Interviewer: The target is a bacterial GIY-YIG nuclease family protein: MYYVYILQSKKNQSLYIGYTTDIEKRLTEHNSGKSQATRPFRPYELIYYEAFVNMKDAKSREEYLKSGWGRRTINKMLKNYFL

The starting nanobody, numbered sequentially along its chain, is: QVQLQESGGGLVAAGGSLRLSCAASGNTSSIRIMGWYRQAPGKERELVASILNPRSIVYADSVKGRFTISRDNAKNTVYLAMASLKPEDTAVYYCAARTVFRSPGATTNLELYDYWGQGTQVTVSS

Designer: Every structure and binding outcome here comes from prediction rather than measurement.

Interviewer: Take S50->N and N53->M in the binder's CDR2. S50 hydrogen-bonds to target Q13, while N53 bonds to the backbone of target Y81 and F82 and rests against L83. What happens?

Designer: Computed binding drops sharply, and no reliable pose emerges. Methionine cannot replace the amide's hydrogen bonds, and asparagine may crowd position 50. Either could be responsible.

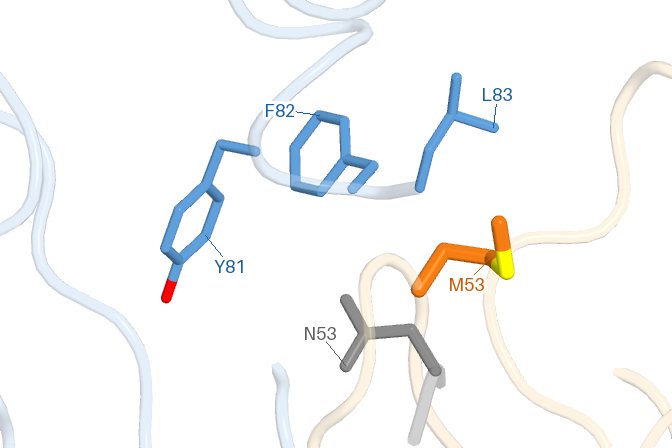
N53->M overlaid on the incumbent's pose near target Y81, F82 and L83, with the old side chain gray, the new one orange and target residues blue. In every panel, a dashed line is a polar contact in that particular model; a bond that most other predictions lack is treated as absent in the text.

Interviewer: In CDR1, R32 hydrogen-bonds to target N75 and lies against F82. What about R32->K?

Designer: It scores level with the incumbent, which stays. Lysine only grazes target N75, so arginine's particular contacts seem dispensable.

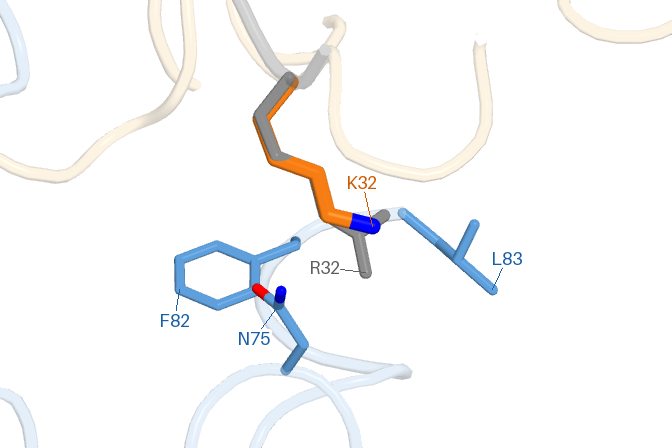
R32->K beside target N75, F82 and L83.

Interviewer: In CDR3, consider R98->G, R102->P and N109->P. R98 bonds to target S14 and the N12 backbone, R102 bonds to the A37 backbone and touches F41, and N109 bonds to N12.

Designer: That candidate is a poorer predicted binder, with an uncertain placement. It removes polar side chains and alters the loop's flexibility at once, so I can't single out a cause.

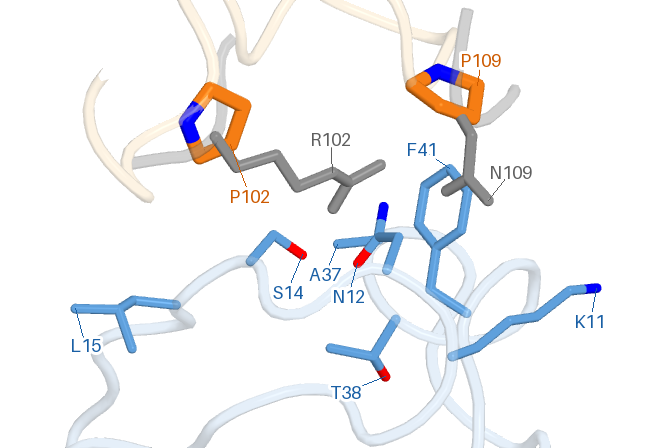
R102->P and N109->P near target N12, A37 and F41.

Interviewer: L52 in CDR2 sits against target F82. How does L52->M fare?

Designer: Computed binding goes up, making this the incumbent. Methionine keeps target F82 and also reaches Q8 and Y81. Its longer, unbranched side chain probably fits along that surface more fully than leucine does.

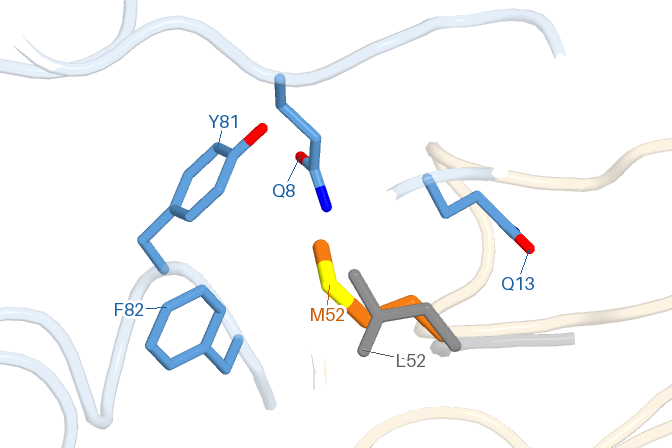
L52->M with target Q8, Y81 and F82.

Interviewer: What about I51->F with R55->D? In CDR2, I51 just brushes target Q13, and R55 bonds to the target's Y81 backbone.

Designer: The pair is predicted to be very damaging. F51 still only brushes target Q13, and D55 finds no stable partner. Binder R32 also loses its bond to the N75 backbone, and R98 its bond to S14. Aspartate is short and cannot donate to a backbone carbonyl, a plausible cause, though phenylalanine might distort the loop too.

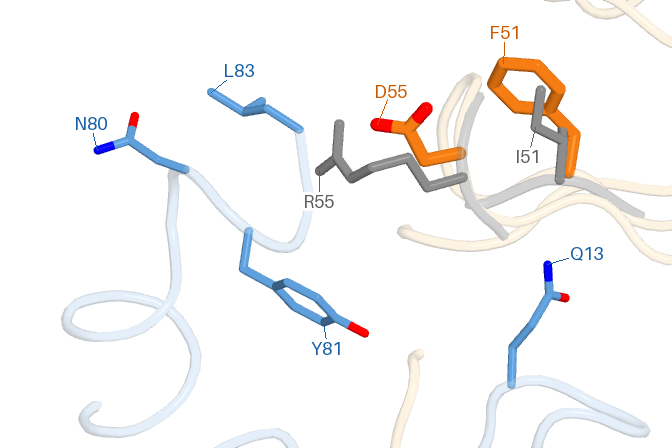
R55->D and I51->F near target Q13, Y81 and L83.

Interviewer: Take R32->S, S50->G and S56->D. R32 engages target N75 and F82, and both CDR2 serines hydrogen-bond to target Q13.

Designer: This scores far below the incumbent, and the model cannot settle on a pose. Losing the hydroxyls around target Q13 may matter, but so may shortening residue 32.

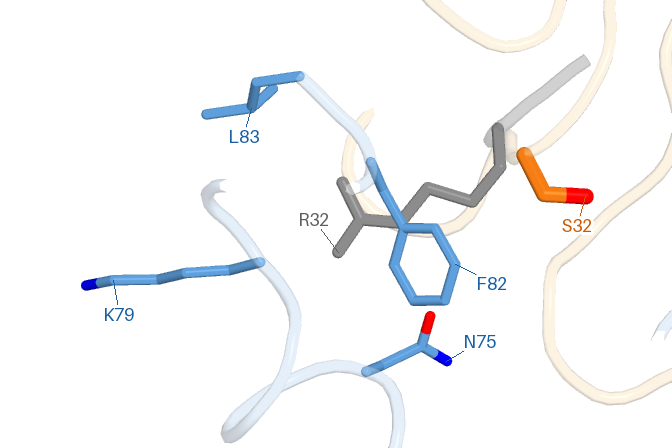
R32->S overlaid on the incumbent's pose near target N75 and F82.

Interviewer: Binder V58 leans on target Q13, and N109 bonds to target N12. What do V58->K and N109->Q do?

Designer: Computed binding goes down. K58 bonds to the target's K10 backbone and touches K11, Q109 bonds to the K11 backbone and touches N12, and binder L112 meets N12 and F41. However, S50's bond and S56's backbone bond to target Q13 disappear. The new contacts apparently don't make up for that.

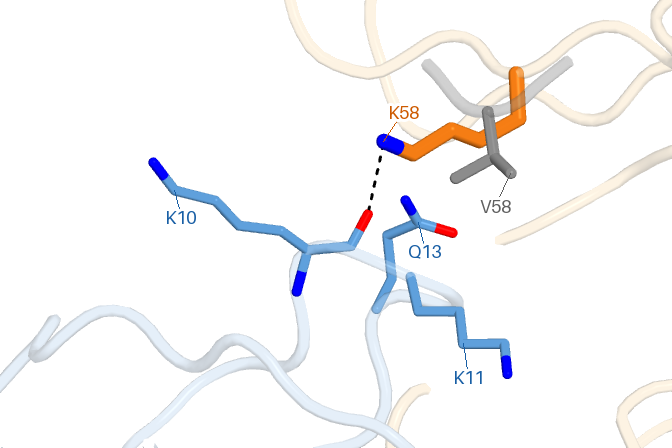
V58->K beside target K10, K11 and Q13.

Interviewer: Consider I33->Q, R98->L and F101->W. I33 in CDR1 touches target Q13, R98 bonds to N12 and S14, and F101 in CDR3 nestles against L15, R71 and I74.

Designer: It is a much poorer predicted binder, without a trustworthy pose. Leucine cannot make R98's bonds, tryptophan may be too bulky, and glutamine makes a greasy contact polar. Their effects can't be separated.

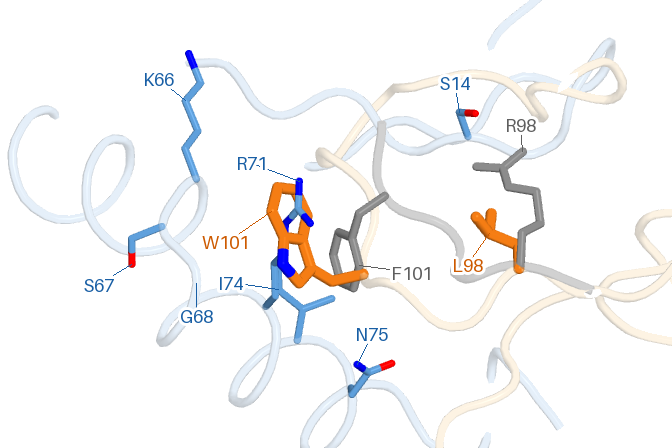
F101->W and R98->L overlaid on the incumbent's pose near target S14, R71 and I74.

Interviewer: And S50->R, M52->L and R55->T? These binder residues contact target Q13, the Q8/Y81/F82 patch and the Y81 backbone, respectively.

Designer: Computed binding falls steeply, and the placement is unreliable. Leucine returns position 52 to its lower-scoring original, but the starting design docks with it. I therefore suspect crowding at 50 or lost reach at 55 as well.

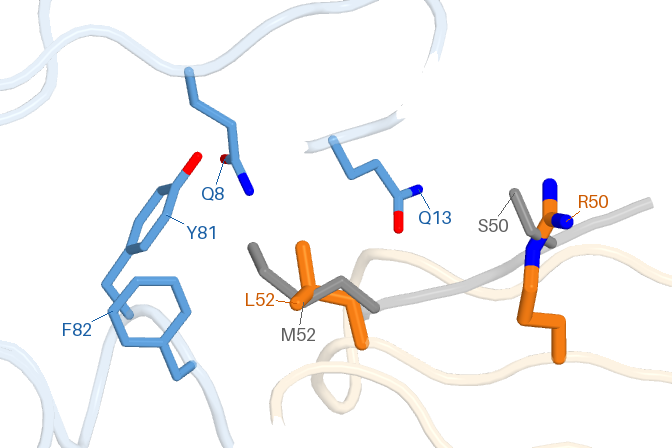
M52->L and S50->R near target Q8, Q13, Y81 and F82.

Interviewer: In CDR3, T99 has no lasting contact and N109 bonds to target N12. What comes of T99->D with N109->P?

Designer: The pair is predicted to be advantageous and joins M52 in the incumbent. D99 grazes target R71, while P109 has no steady partner, so contacts explain little. Charge attraction or a stiffer loop might help. N109->P also appears in an earlier, poorer candidate, which shows how a combination can obscure an acceptable change.

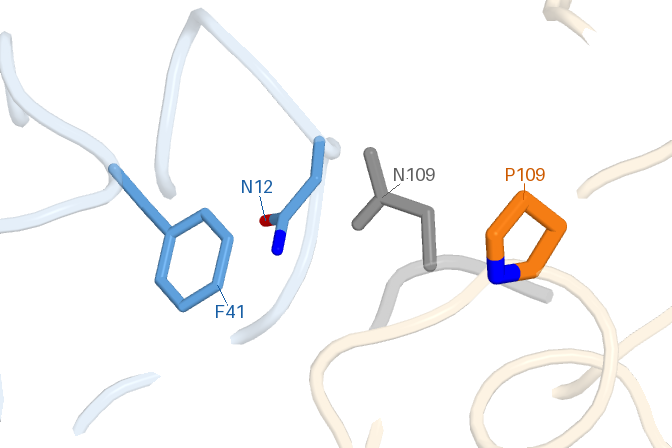
N109->P near target N12 and F41.

Interviewer: What about S50->F alone, replacing the serine that bonds to target Q13?

Designer: It scores far below the incumbent. The ring rests on target N12 and Q13, but the serine's bond is gone, as are binder S56's backbone bond and V58's contact with Q13. A bulky group here probably disrupts the whole arrangement around that glutamine.

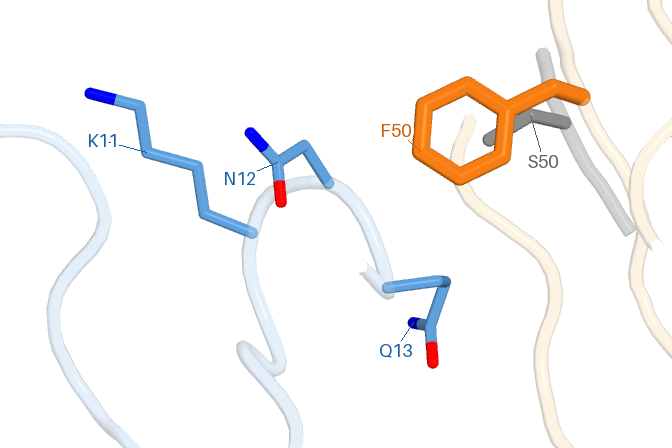
S50->F beside target K11, N12 and Q13.

Interviewer: V100 in CDR3 forms a backbone-to-backbone hydrogen bond with target L15, and its side chain meets L15 and F82. How about V100->I?

Designer: That is a poorer predicted binder. Isoleucine keeps the same contacts, so they don't explain the decline. The space may simply be too snug for an extra carbon.

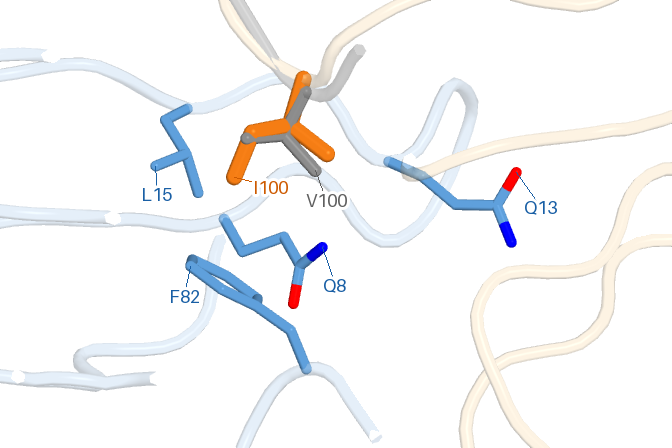
V100->I with target L15 and F82.

Interviewer: Take N53->R, R55->Y and L112->T. N53 and R55 bond to the backbone near the target's C-terminus, and L112 in CDR3 skims target N12 and S14.

Designer: Together they are predicted to be highly damaging, leaving no dependable pose. The CDR2 changes are my suspects, since they alter the length and geometry of groups that bond to the target, though neither is isolated.

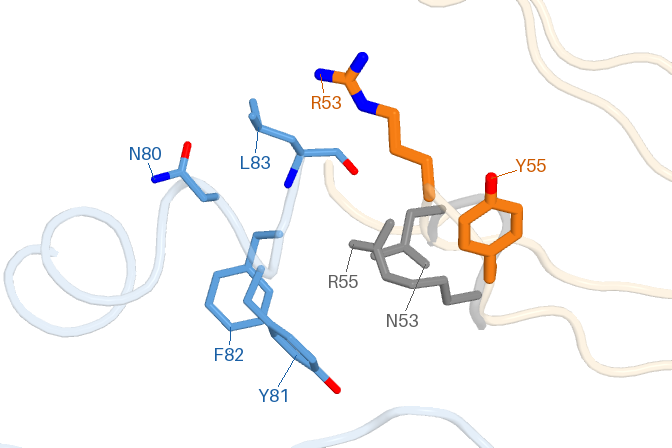
N53->R and R55->Y near target Y81, F82 and L83.

Interviewer: What of R102->K, T107->V and D114->K in CDR3? R102 lies against target F41, and the others have no consistent contact.

Designer: Computed binding goes up, and all three enter the incumbent. K102 touches target S14 and F41, V107 also meets F41, and K114 stays out of contact. Swapping threonine's hydroxyl for a methyl should suit an aromatic neighbor, but the credit belongs to the set.

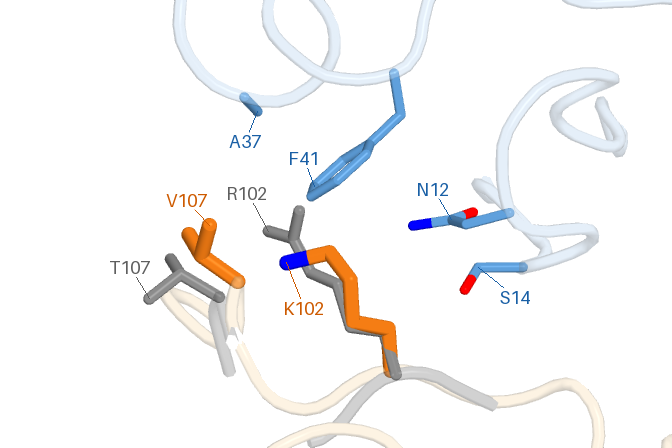
R102->K and T107->V near target S14 and F41.

Interviewer: How does R32->K do in this background, where R32 bonds to target N75's side chain and backbone and touches F82?

Designer: Computed binding is essentially unchanged, and the incumbent keeps arginine. Lysine loses the N75 bonds but still lies against target F82, suggesting that a long, positive side chain is enough.

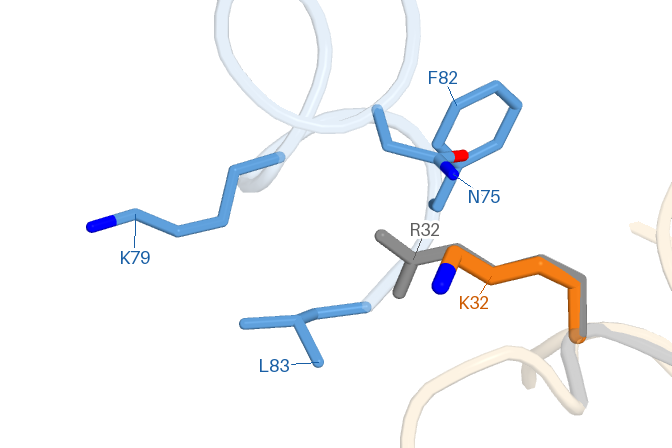
R32->K beside target N75, K79 and F82.

Interviewer: Consider R55->I, V58->H and V100->L. R55 bonds to the backbone of target Y81 and L83, V58 touches Q13, and V100 meets L15 and F82.

Designer: The candidate scores far below the incumbent, with no convincing pose. Isoleucine cannot supply R55's bonds, and both valines give way to larger residues. Crowding at 100 would fit the V100->I result, but any of these could contribute.

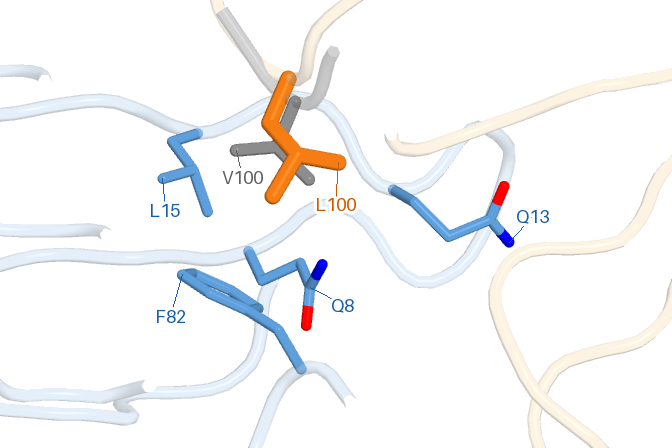
V100->L near target L15 and F82.

Interviewer: What if R32->K comes with L112->D? R32 holds target N75 and F82, and L112 lightly touches N12 and S14.

Designer: The pair is predicted to be tolerated, without a gain, so the incumbent stands. K32 keeps target F82, D112 grazes S14, and binder P109 picks up F41. Meanwhile N53 loses its bond to the F82 backbone, and K102 leaves S14 and F41. Position 112 is probably peripheral enough to accept a charge.

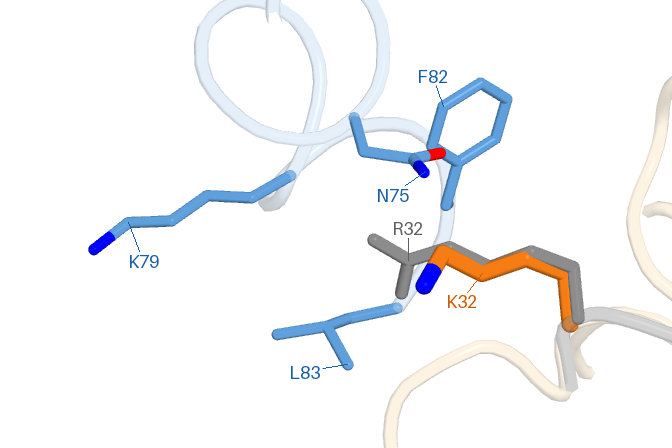
R32->K near target N75, F82 and L83.

Interviewer: And N53->T with S56->L? N53 bonds to the backbone of target Y81 and F82 and touches L83, while S56 bonds to Q13 through its side chain and backbone.

Designer: Computed binding goes down. T53 keeps only the contact with target L83. L56 rests on Q8 and Q13 and retains its backbone bond, and binder S50 gains a backbone bond to Q13. But R32 loses its bond to the N75 backbone, and R55 its bond to L83. Added nonpolar contact seems a poor exchange for these polar links.

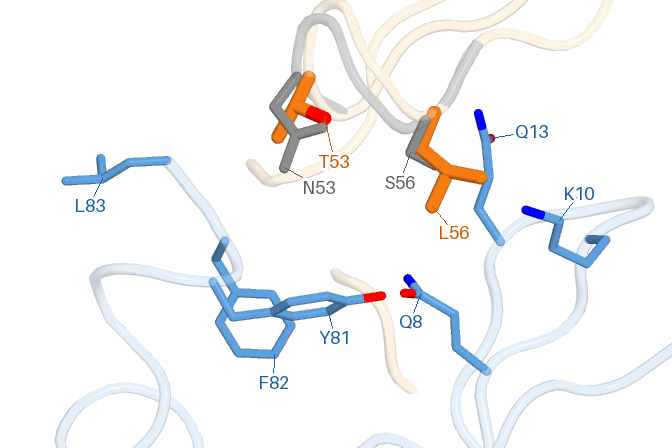
N53->T and S56->L near target Q8, Q13, Y81, F82 and L83.

Interviewer: Which design comes out best overall?

Designer: The one carrying L52->M, T99->D, N109->P, R102->K, T107->V and D114->K. It is a far better predicted binder than the start, with a confidently modelled interface: QVQLQESGGGLVAAGGSLRLSCAASGNTSSIRIMGWYRQAPGKERELVASIMNPRSIVYADSVKGRFTISRDNAKNTVYLAMASLKPEDTAVYYCAARDVFKSPGAVTPLELYKYWGQGTQVTVSS

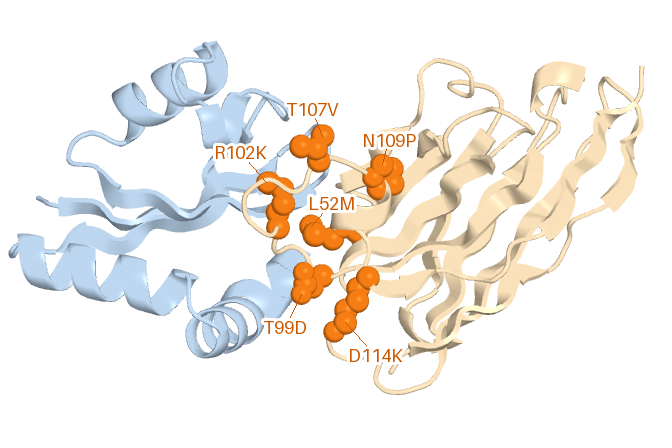
The whole final complex, with the target pale blue, the binder pale orange and side chains that differ from the start as orange spheres.

Interviewer: What does this target want from a binder?

Designer: Around target Q13, the predictions favor small hydroxyl side chains at binder positions 50 and 56, flanked by nonpolar I33 and V58. At the target's C-terminus, they favor flexible methionine at 52 against Q8, Y81 and F82, with N53 and R55 bonding to the backbone. Every candidate replacing N53 or R55 scores lower, though always with other changes present.

In CDR3, the favored design keeps R98 bonding to target N12 and S14, compact V100 paired with L15, and aromatic F101 against L15, R71 and I74. K102 and V107 cover target F41, and D99 with P109 is favored as a pair. There is more freedom at 32, which accepts arginine or lysine, and apparently at 112.

The predictions argue against bulk at 50, enlarging V100, and trading away the hydrogen bonds to target Q13 or the C-terminal backbone for new contacts nearby.